Student: How does a helical binder grip a surface of strands and loops where acidic side chains are mixed with glycines and small hydrophobic patches? That is the problem this site on an alphaproteobacterial dihydrodipicolinate reductase poses.

The target sequence is: MIIQLAAALLLQSMATDTLVDNALLVSGPEGAYTVFFEEDGTYTTNVGVAGNWHVDGDQFCVERETGAANCQPLIADLAIGNSWTGQNANGDDVTFTLIARE

The starting design, an 85-residue minibinder, is: QSISELVEEALEIMEPIAARLGMSPEEAARLSRDIAQGYAFRVAYYKGNPERLKEIKKDVLYLAKNAEKLLERYVKAKRRAGGSQ

Structure prediction before any mutation:
């Protein structure tokens, strides 16, 4: 149990460290924008949207300052250039791409 | 008042704040372009959807009212992206 808990916490930490150290390109039908996650549980974007994030179990959850919220599975082993699909807070299909911070 | 007009007002509020926070004029202009483009795309995509357009208006009003807080977060994020200092 202690070894499993430590391994789970390490995997979550490595995944969130990767998101915090890099940036997330969100591409969808309403355009594309970049999300910058911070260690203090906040995020900002290059389109004037901001909010908070946290991990709940194996879920990565974000909440806009204006109230919209969404959770998605936390992806282990992310590397720059990796892409995956999910939904934005409005339920639209979007593509997430891990990119270097610029 | 249209969403594009509200965006322009929010960007006008942000301009002196960005300068005070030490953003270069070049970076501030790039951010303003990105914000204007982002809202323009969202409005076009949700044309004919009044509930979504109401949400977009709420976002831009929040930006105008909280410009300093949001810009402080953005500047912090960009300084970290520019290298470990």
């Amino acid at each position: 149990m202690i070894i499993q808990l430590a391994a789970a916490l390490l995997l979550q930490s490595m995944a969130t460290d990767t998101l915090v150290d890099n940036a997330l390109l969100v591409s969808g039908p309403e355009g594309a924008y970049t999300v910058f996650f911070e260690e203090d549980g906040t995020y900002t974007t290059n389109v004037g949207v901001a909010g908070n994030w946290h991990v709940d179990g194996d879920q990565f959850c974000v909440e806009r300052e204006t109230g919209a919220a969404n959770c998605q599975p936390l992806i282990a082993d992310l590397a720059i250039g990796n892409s995956w699909t999910g939904q934005n807070a409005n339920g639209d299909d979007v593509t997430f791409t891990l990119i270097a911070r610029e | 008042q249209s969403i594009s007009e509200l965006v322009e007002e929010a960007l006008e509020i942000m301009e002196p704040i960005a300068a005070r926070l030490g953003m270069s004029p070049e970076e501030a202009a790039r951010l303003s372009r990105d914000i204007a483009q982002g809202y323009a795309f969202r409005v076009a995509y949700y044309k004919g959807n009044p509930e979504r357009l109401k949400e977009i208006k709420k976002d831009v009003l929040y930006l105008a009212k909280n410009a300093e807080k949001l810009l402080e977060r953005y500047v912090k994020a960009k300084r970290r992206a520019g290298g470990s200092q």

Tutor: The binder has to replace the water around those charges with suitable partners while covering the nonpolar parts, here using its second and third helices. All the structures and binding changes we discuss are computed predictions, not observations.

Student: Is F41M/K54R expected to raise or lower affinity?

Tutor: It is expected to raise it, so this becomes the working design. In helix 2, the binder's Phe41 only grazes target Glu30 and Gly31, whereas Met41 settles against them, perhaps because it is more flexible. Position 54, in helix 3, makes no lasting contact either way. The mutations come together, so neither can take the credit.

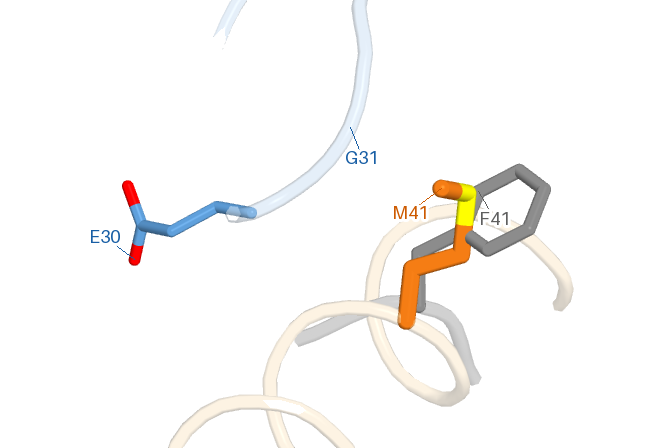
F41M beside target Glu30 and Gly31, with the old side chain gray, the new one orange and target residues blue. Dashes in these pictures mark polar contacts in a single prediction; the discussion ignores those that don't recur across predictions.

Student: Can Y46N be regarded as beneficial?

Tutor: No, it is predicted to be highly detrimental. The binder's Tyr46, in helix 2, lies against target Glu30 and hydrogen-bonds to it, Asn90 and Asp92. Asparagine keeps none of this. It is polar too, but probably too short to bridge these loops.

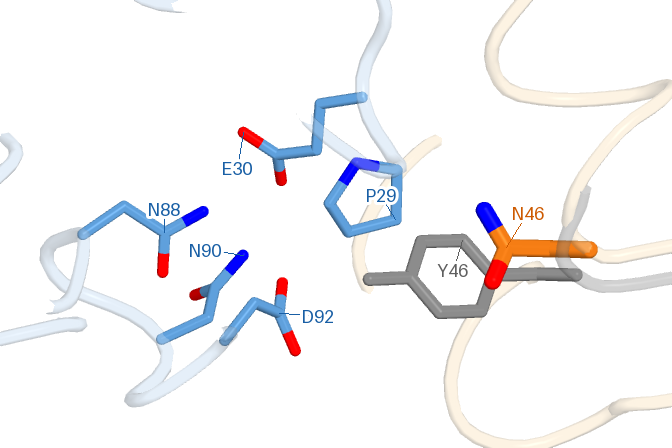
Y46N with target Glu30, Asn90 and Asp92.

Student: Does G38Y give the target a stronger partner than the working design?

Tutor: Yes, a stronger one by prediction, and we keep it. Gly38, in the binder's helix 2, hardly reaches target Glu30 and Val47. Tyrosine covers target Gly31, Tyr33 and Val47. Filling that space seems to outweigh the contacts that binder Ile35 and Met41 give up, and replacing glycine may also steady the helix.

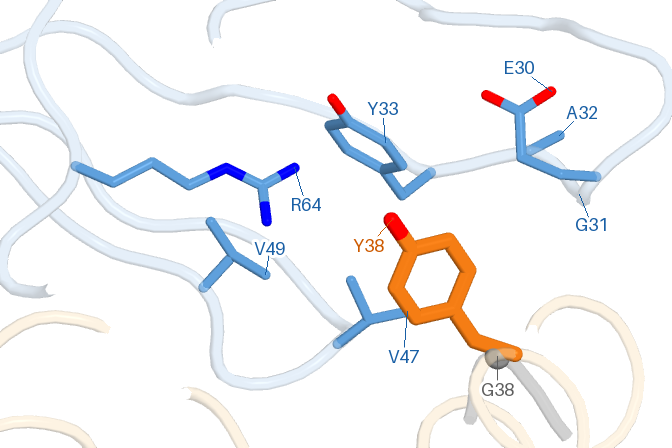
G38Y with target Gly31, Tyr33 and Val47.

Student: Would R73F be a gain or a loss?

Tutor: A predicted loss. From helix 3, the binder's Arg73 rests on target Thr42, hydrogen-bonds to the Gly51 backbone and forms a salt bridge with Glu65. Phenylalanine can make neither polar interaction and merely brushes target Thr44, Ala50 and Glu65.

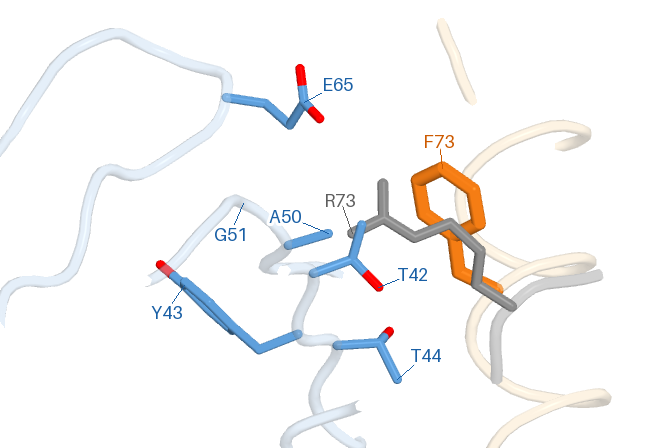
R73F with target Thr42, Thr44, Ala50, Gly51 and Glu65.

Student: Should Y45Q enhance or reduce affinity?

Tutor: It is expected to reduce it sharply. The binder's Tyr45, in helix 2, leans on target Pro29 and Glu30. Glutamine holds neither, and the binder sits differently on the target. Aromatic rings stack well on proline, so this one may help fix the orientation.

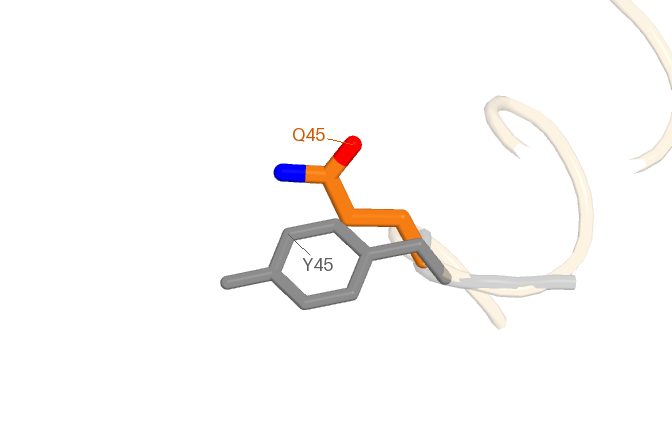
Y45Q, with the old binder laid onto the new pose and no target residue near enough to draw.

Student: Does A77L help the binder engage the target?

Tutor: No, it is predicted to hinder. Ala77, in the binder's helix 3, nestles against target Phe36 while its backbone hydrogen-bonds to Arg101. Leucine touches target Phe36, Glu38 and Thr44 but loses that bond. Its bulk may prevent the helix from approaching as closely.

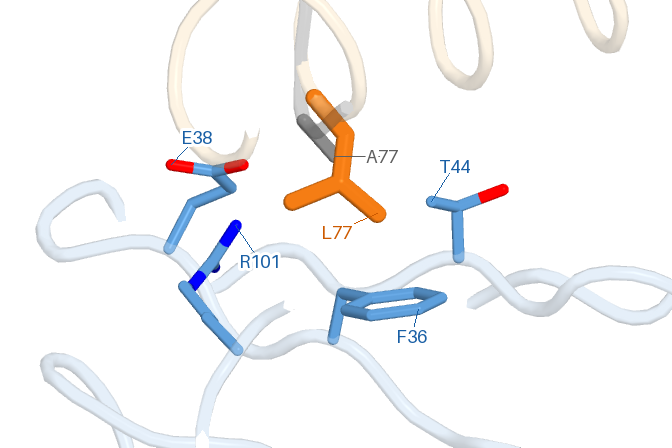
A77L with target Phe36, Glu38, Thr44 and Arg101.

Student: Does R73H/R80L make a stronger partner?

Tutor: No, a weaker one in the model. The binder's His73 rests on target Thr44, without arginine's bonds to Gly51 and Glu65. Further along helix 3, Leu80 gives up Arg80's hydrogen bond to the target's Val20 backbone and its salt bridge with Glu38. Moving a positive charge away from target Arg101 apparently does not compensate, though the two mutations cannot be weighed separately.

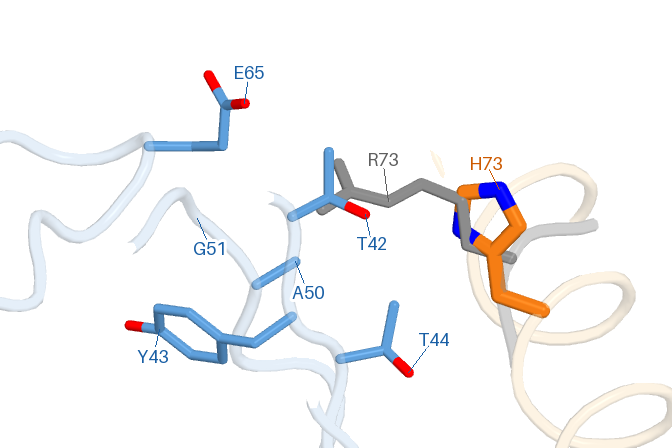
R73H with target Thr44, Gly51 and Glu65.

Student: Is M41V/K69P a gain or a loss?

Tutor: Neither, by prediction, so the working design stands. The binder's Val41 touches target Gly31, as methionine does, and also Glu30. Lys69, in helix 3, only skims target Glu65 in the working design, so proline has little contact to lose. Proline usually strains a helix, but no net cost shows for this pair.

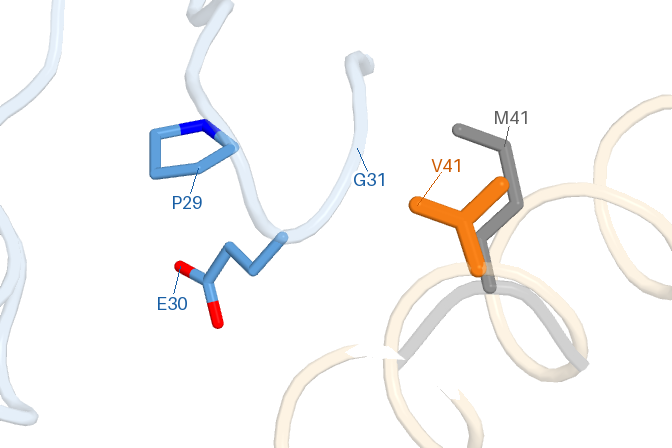
M41V with target Pro29, Glu30 and Gly31.

Student: Which way is Y38V/R73M expected to move affinity?

Tutor: Steeply down. The binder's Val38 keeps target Val47 but no longer reaches Gly31 or Tyr33. Met73 lies on target Thr44 and Ala50, with no means of replacing arginine's polar bonds. Binder Asp34 also loses its hydrogen bond to target Asn46. Both helices give something up, which may explain the size of the drop.

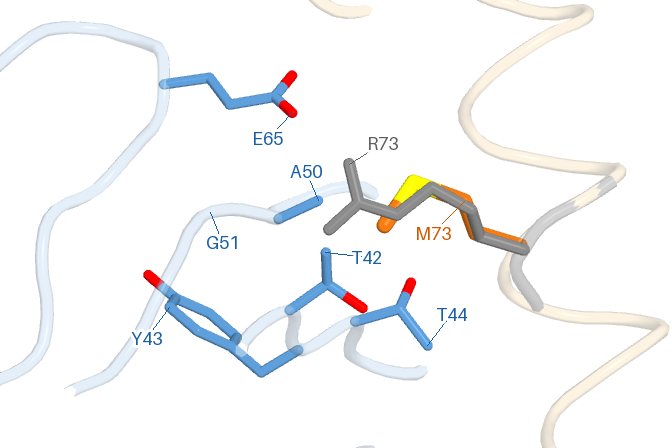
R73M with target Thr44, Ala50, Gly51 and Glu65.

Student: Can Y74S be considered beneficial?

Tutor: No, the prediction is unfavorable. Tyr74, in the binder's helix 3, covers target Thr45 and Asn46, while serine scarcely reaches Thr44. Binder Ala77 and Lys78 also lose their hydrogen bonds to target Arg101 and Glu102, suggesting that the ring helps seat the end of the helix.

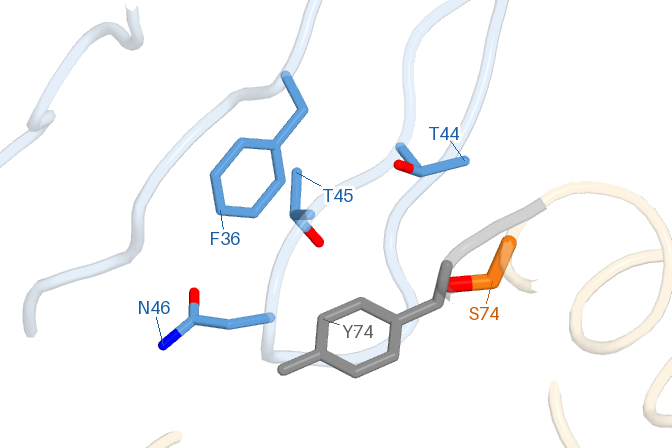
Y74S with target Thr44, Thr45 and Asn46.

Student: Does Y74R offer the target a stronger partner?

Tutor: No, a weaker one is predicted. The binder's Arg74 leaves target Thr45 and Asn46 for Phe36, and binder Ala77 loses its own contact with Phe36. Since both a short and a long replacement fall behind, tyrosine's flat shape probably matters.

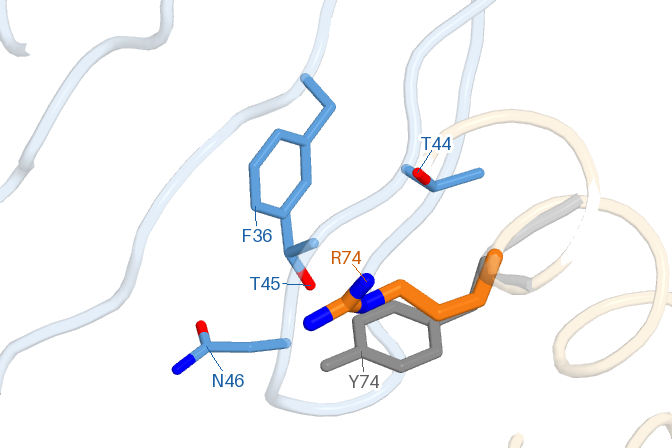
Y74R with target Phe36, Thr45 and Asn46.

Student: Would L70V gain or lose binding?

Tutor: Neither, in the model, and leucine stays. In the binder's helix 3, Val70 keeps leucine's contact with target Ala50 and adds Gly48, while binder Tyr62 loses its hydrogen bond to target Glu65. Either branched hydrophobic side chain seems adequate here.

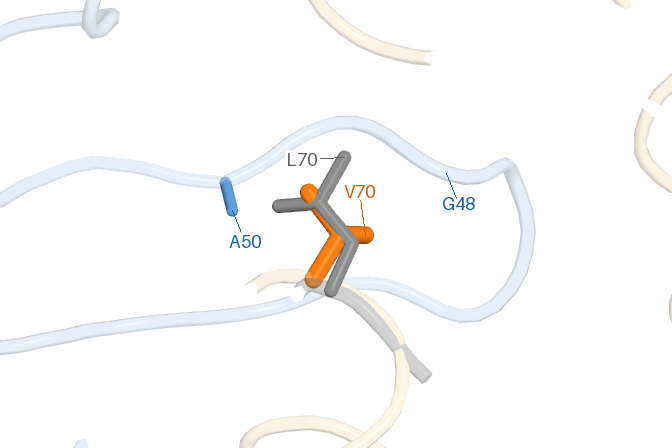
L70V with target Gly48 and Ala50.

Student: Is A81Q expected to be affinity-enhancing or affinity-reducing?

Tutor: It is expected to be neither. Near the end of helix 3, the binder's Ala81 touches the target's last residues, Arg101 and Glu102. Glutamine keeps only a glancing contact with Glu102, so this edge of the interface may contribute little.

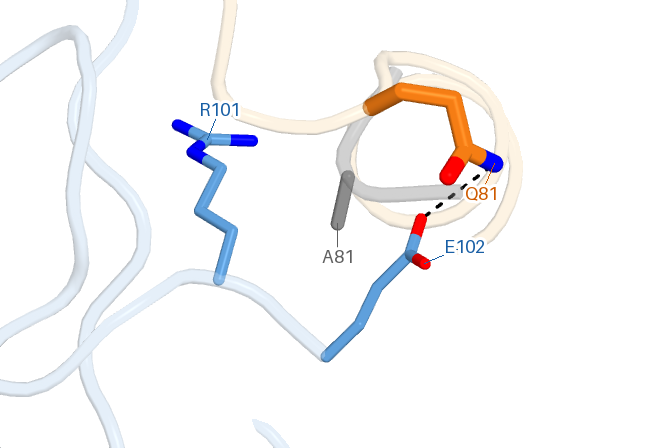
A81Q with target Arg101 and Glu102.

Student: And is A81H beneficial?

Tutor: No, it is predicted to be inconsequential. The binder's His81 sits against target Arg101 and lets go of Glu102. The position appears to have room for larger side chains without rewarding them, and alanine remains.

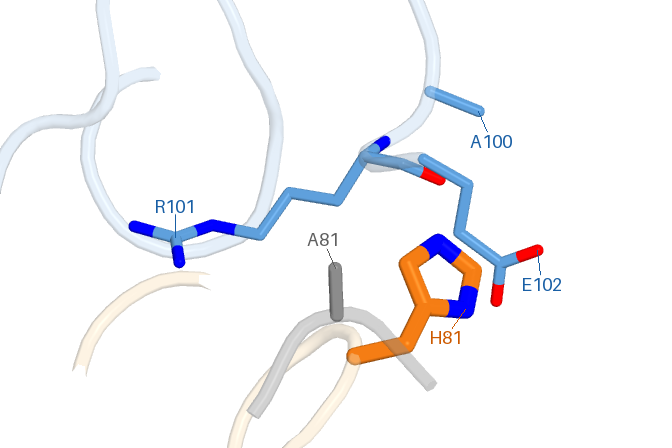
A81H with target Ala100, Arg101 and Glu102.

Student: Does the L70G/A77P variant make a stronger partner?

Tutor: No, a far weaker one by prediction. The binder's Gly70 loses target Ala50, and Pro77 loses Phe36 and Arg101. Binder Lys78 and Arg80 also forfeit bonds to target Glu102, Val20 and Glu38. Glycine loosens helices and proline interrupts their hydrogen bonding, so either or both may unsettle helix 3.

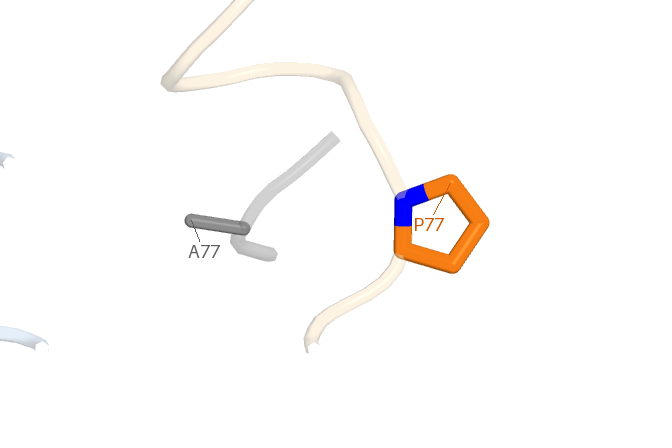
A77P, with the old binder laid onto the new pose and no target residue near enough to draw.

Student: Would M14A be a gain or a loss?

Tutor: A predicted gain, and it joins the working design. Position 14, in the binder's helix 1, has no lasting target contact before or after. Elsewhere, binder Tyr38 picks up target Ala32, while binder Asp59 loses its salt bridge with target Arg64. These contacts do not really explain the result.

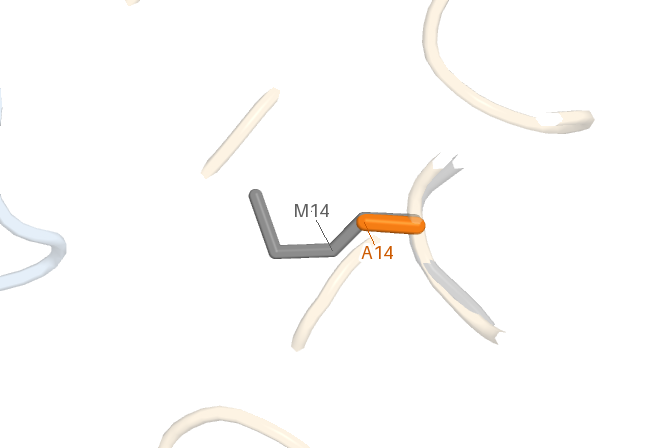
M14A, with no target residue near enough to draw.

Student: Is L63A/R80T expected to raise or lower affinity?

Tutor: To lower it. The binder's position 63, in helix 3, just skims target Gly48 as either leucine or alanine. Thr80 loses arginine's hydrogen bonds to the target's Val20 and Phe37 backbones and its salt bridge with Glu38. That makes position 80 the likelier cause, although Leu63 could matter to the fold.

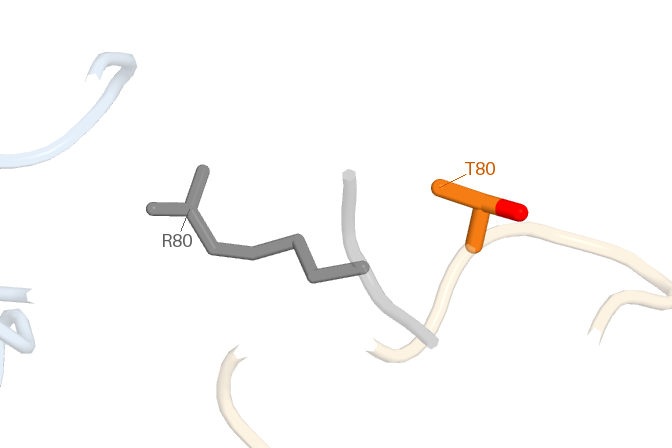
R80T, with the old binder laid onto the new pose and no target residue near enough to draw.

Student: Can M41N/Y45K be regarded as beneficial?

Tutor: No, it is predicted to be very harmful. The binder's Asn41 trades target Gly31 for a hydrogen bond to the Glu30 backbone. Lys45 keeps target Pro29 but loses Glu30, despite their opposite charges, and binder Tyr38 slips off target Gly31 and Ala32. As with Y45Q, the missing ring is a plausible cause, but Asn41 may contribute.

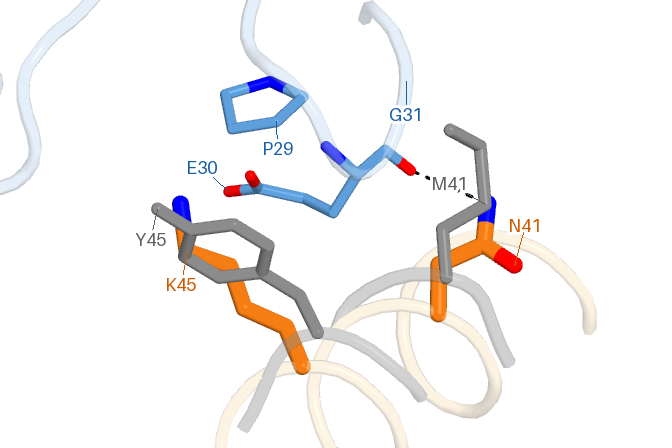
M41N/Y45K with target Pro29, Glu30 and Gly31.

Student: Does Y38H/A77Q give the target a stronger partner?

Tutor: No, a much weaker one in the model. The binder's His38 keeps target Tyr33 and Val47 and hydrogen-bonds to the Glu30 backbone, but uncovers Gly31 and Ala32. Gln77 still touches target Phe36 and bonds to Arg101, though no longer through its own backbone. Binder Arg42 swaps target Asp92 for Glu30, coming close to the like-charged Arg64. The new polar bonds apparently cannot make up for a poorer fit, whichever mutation is responsible.

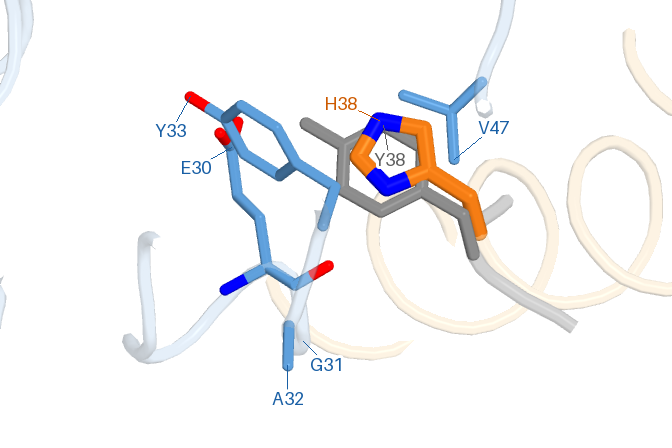
Y38H with target Glu30, Gly31, Ala32, Tyr33 and Val47.

Student: Which design comes out best overall?

Tutor: The one carrying M14A/G38Y/F41M/K54R, which is predicted to bind far better than the starting design, with a confidently modelled interface.

Its sequence is: QSISELVEEALEIAEPIAARLGMSPEEAARLSRDIAQYYAMRVAYYKGNPERLREIKKDVLYLAKNAEKLLERYVKAKRRAGGSQ

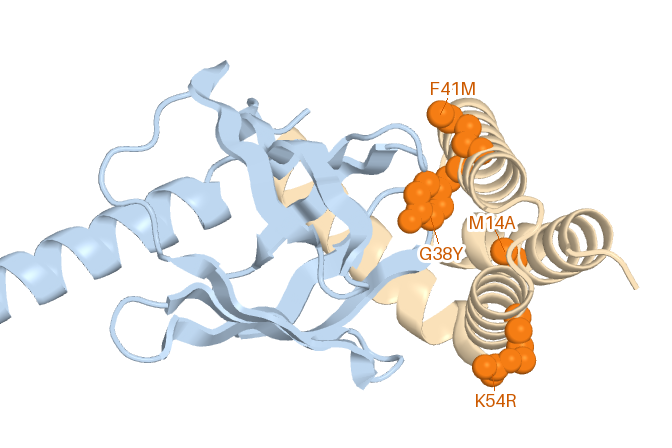
The final complex, with the target pale blue, the binder pale orange and the side chains that differ from the start as orange spheres.

Student: So what does this target want from a binder?

Tutor: The predictions favor tyrosines over its loops and strands, and arginines where a carboxylate lies near exposed backbone. On the binder's helix 2, Tyr38 covers target Gly31 to Tyr33 and Val47, Tyr45 lies on Pro29 and Glu30, and Tyr46 reaches Glu30 and Asp92. On helix 3, Tyr74 covers target Thr45 and Asn46, and a small Ala77 fits against Phe36. Binder Arg73 pairs with target Glu65 and the Gly51 backbone, and Arg80 with Glu38 and the Val20 and Phe37 backbones, though Arg80 is only ever changed alongside another residue.

There seems to be more latitude at binder positions 41 and 70, where valine is tolerated, and at 69 and 81. The predictions argue against replacing those tyrosines with smaller or flexible side chains, neutralizing those arginines, enlarging position 77, or putting glycine at 70 together with proline at 77.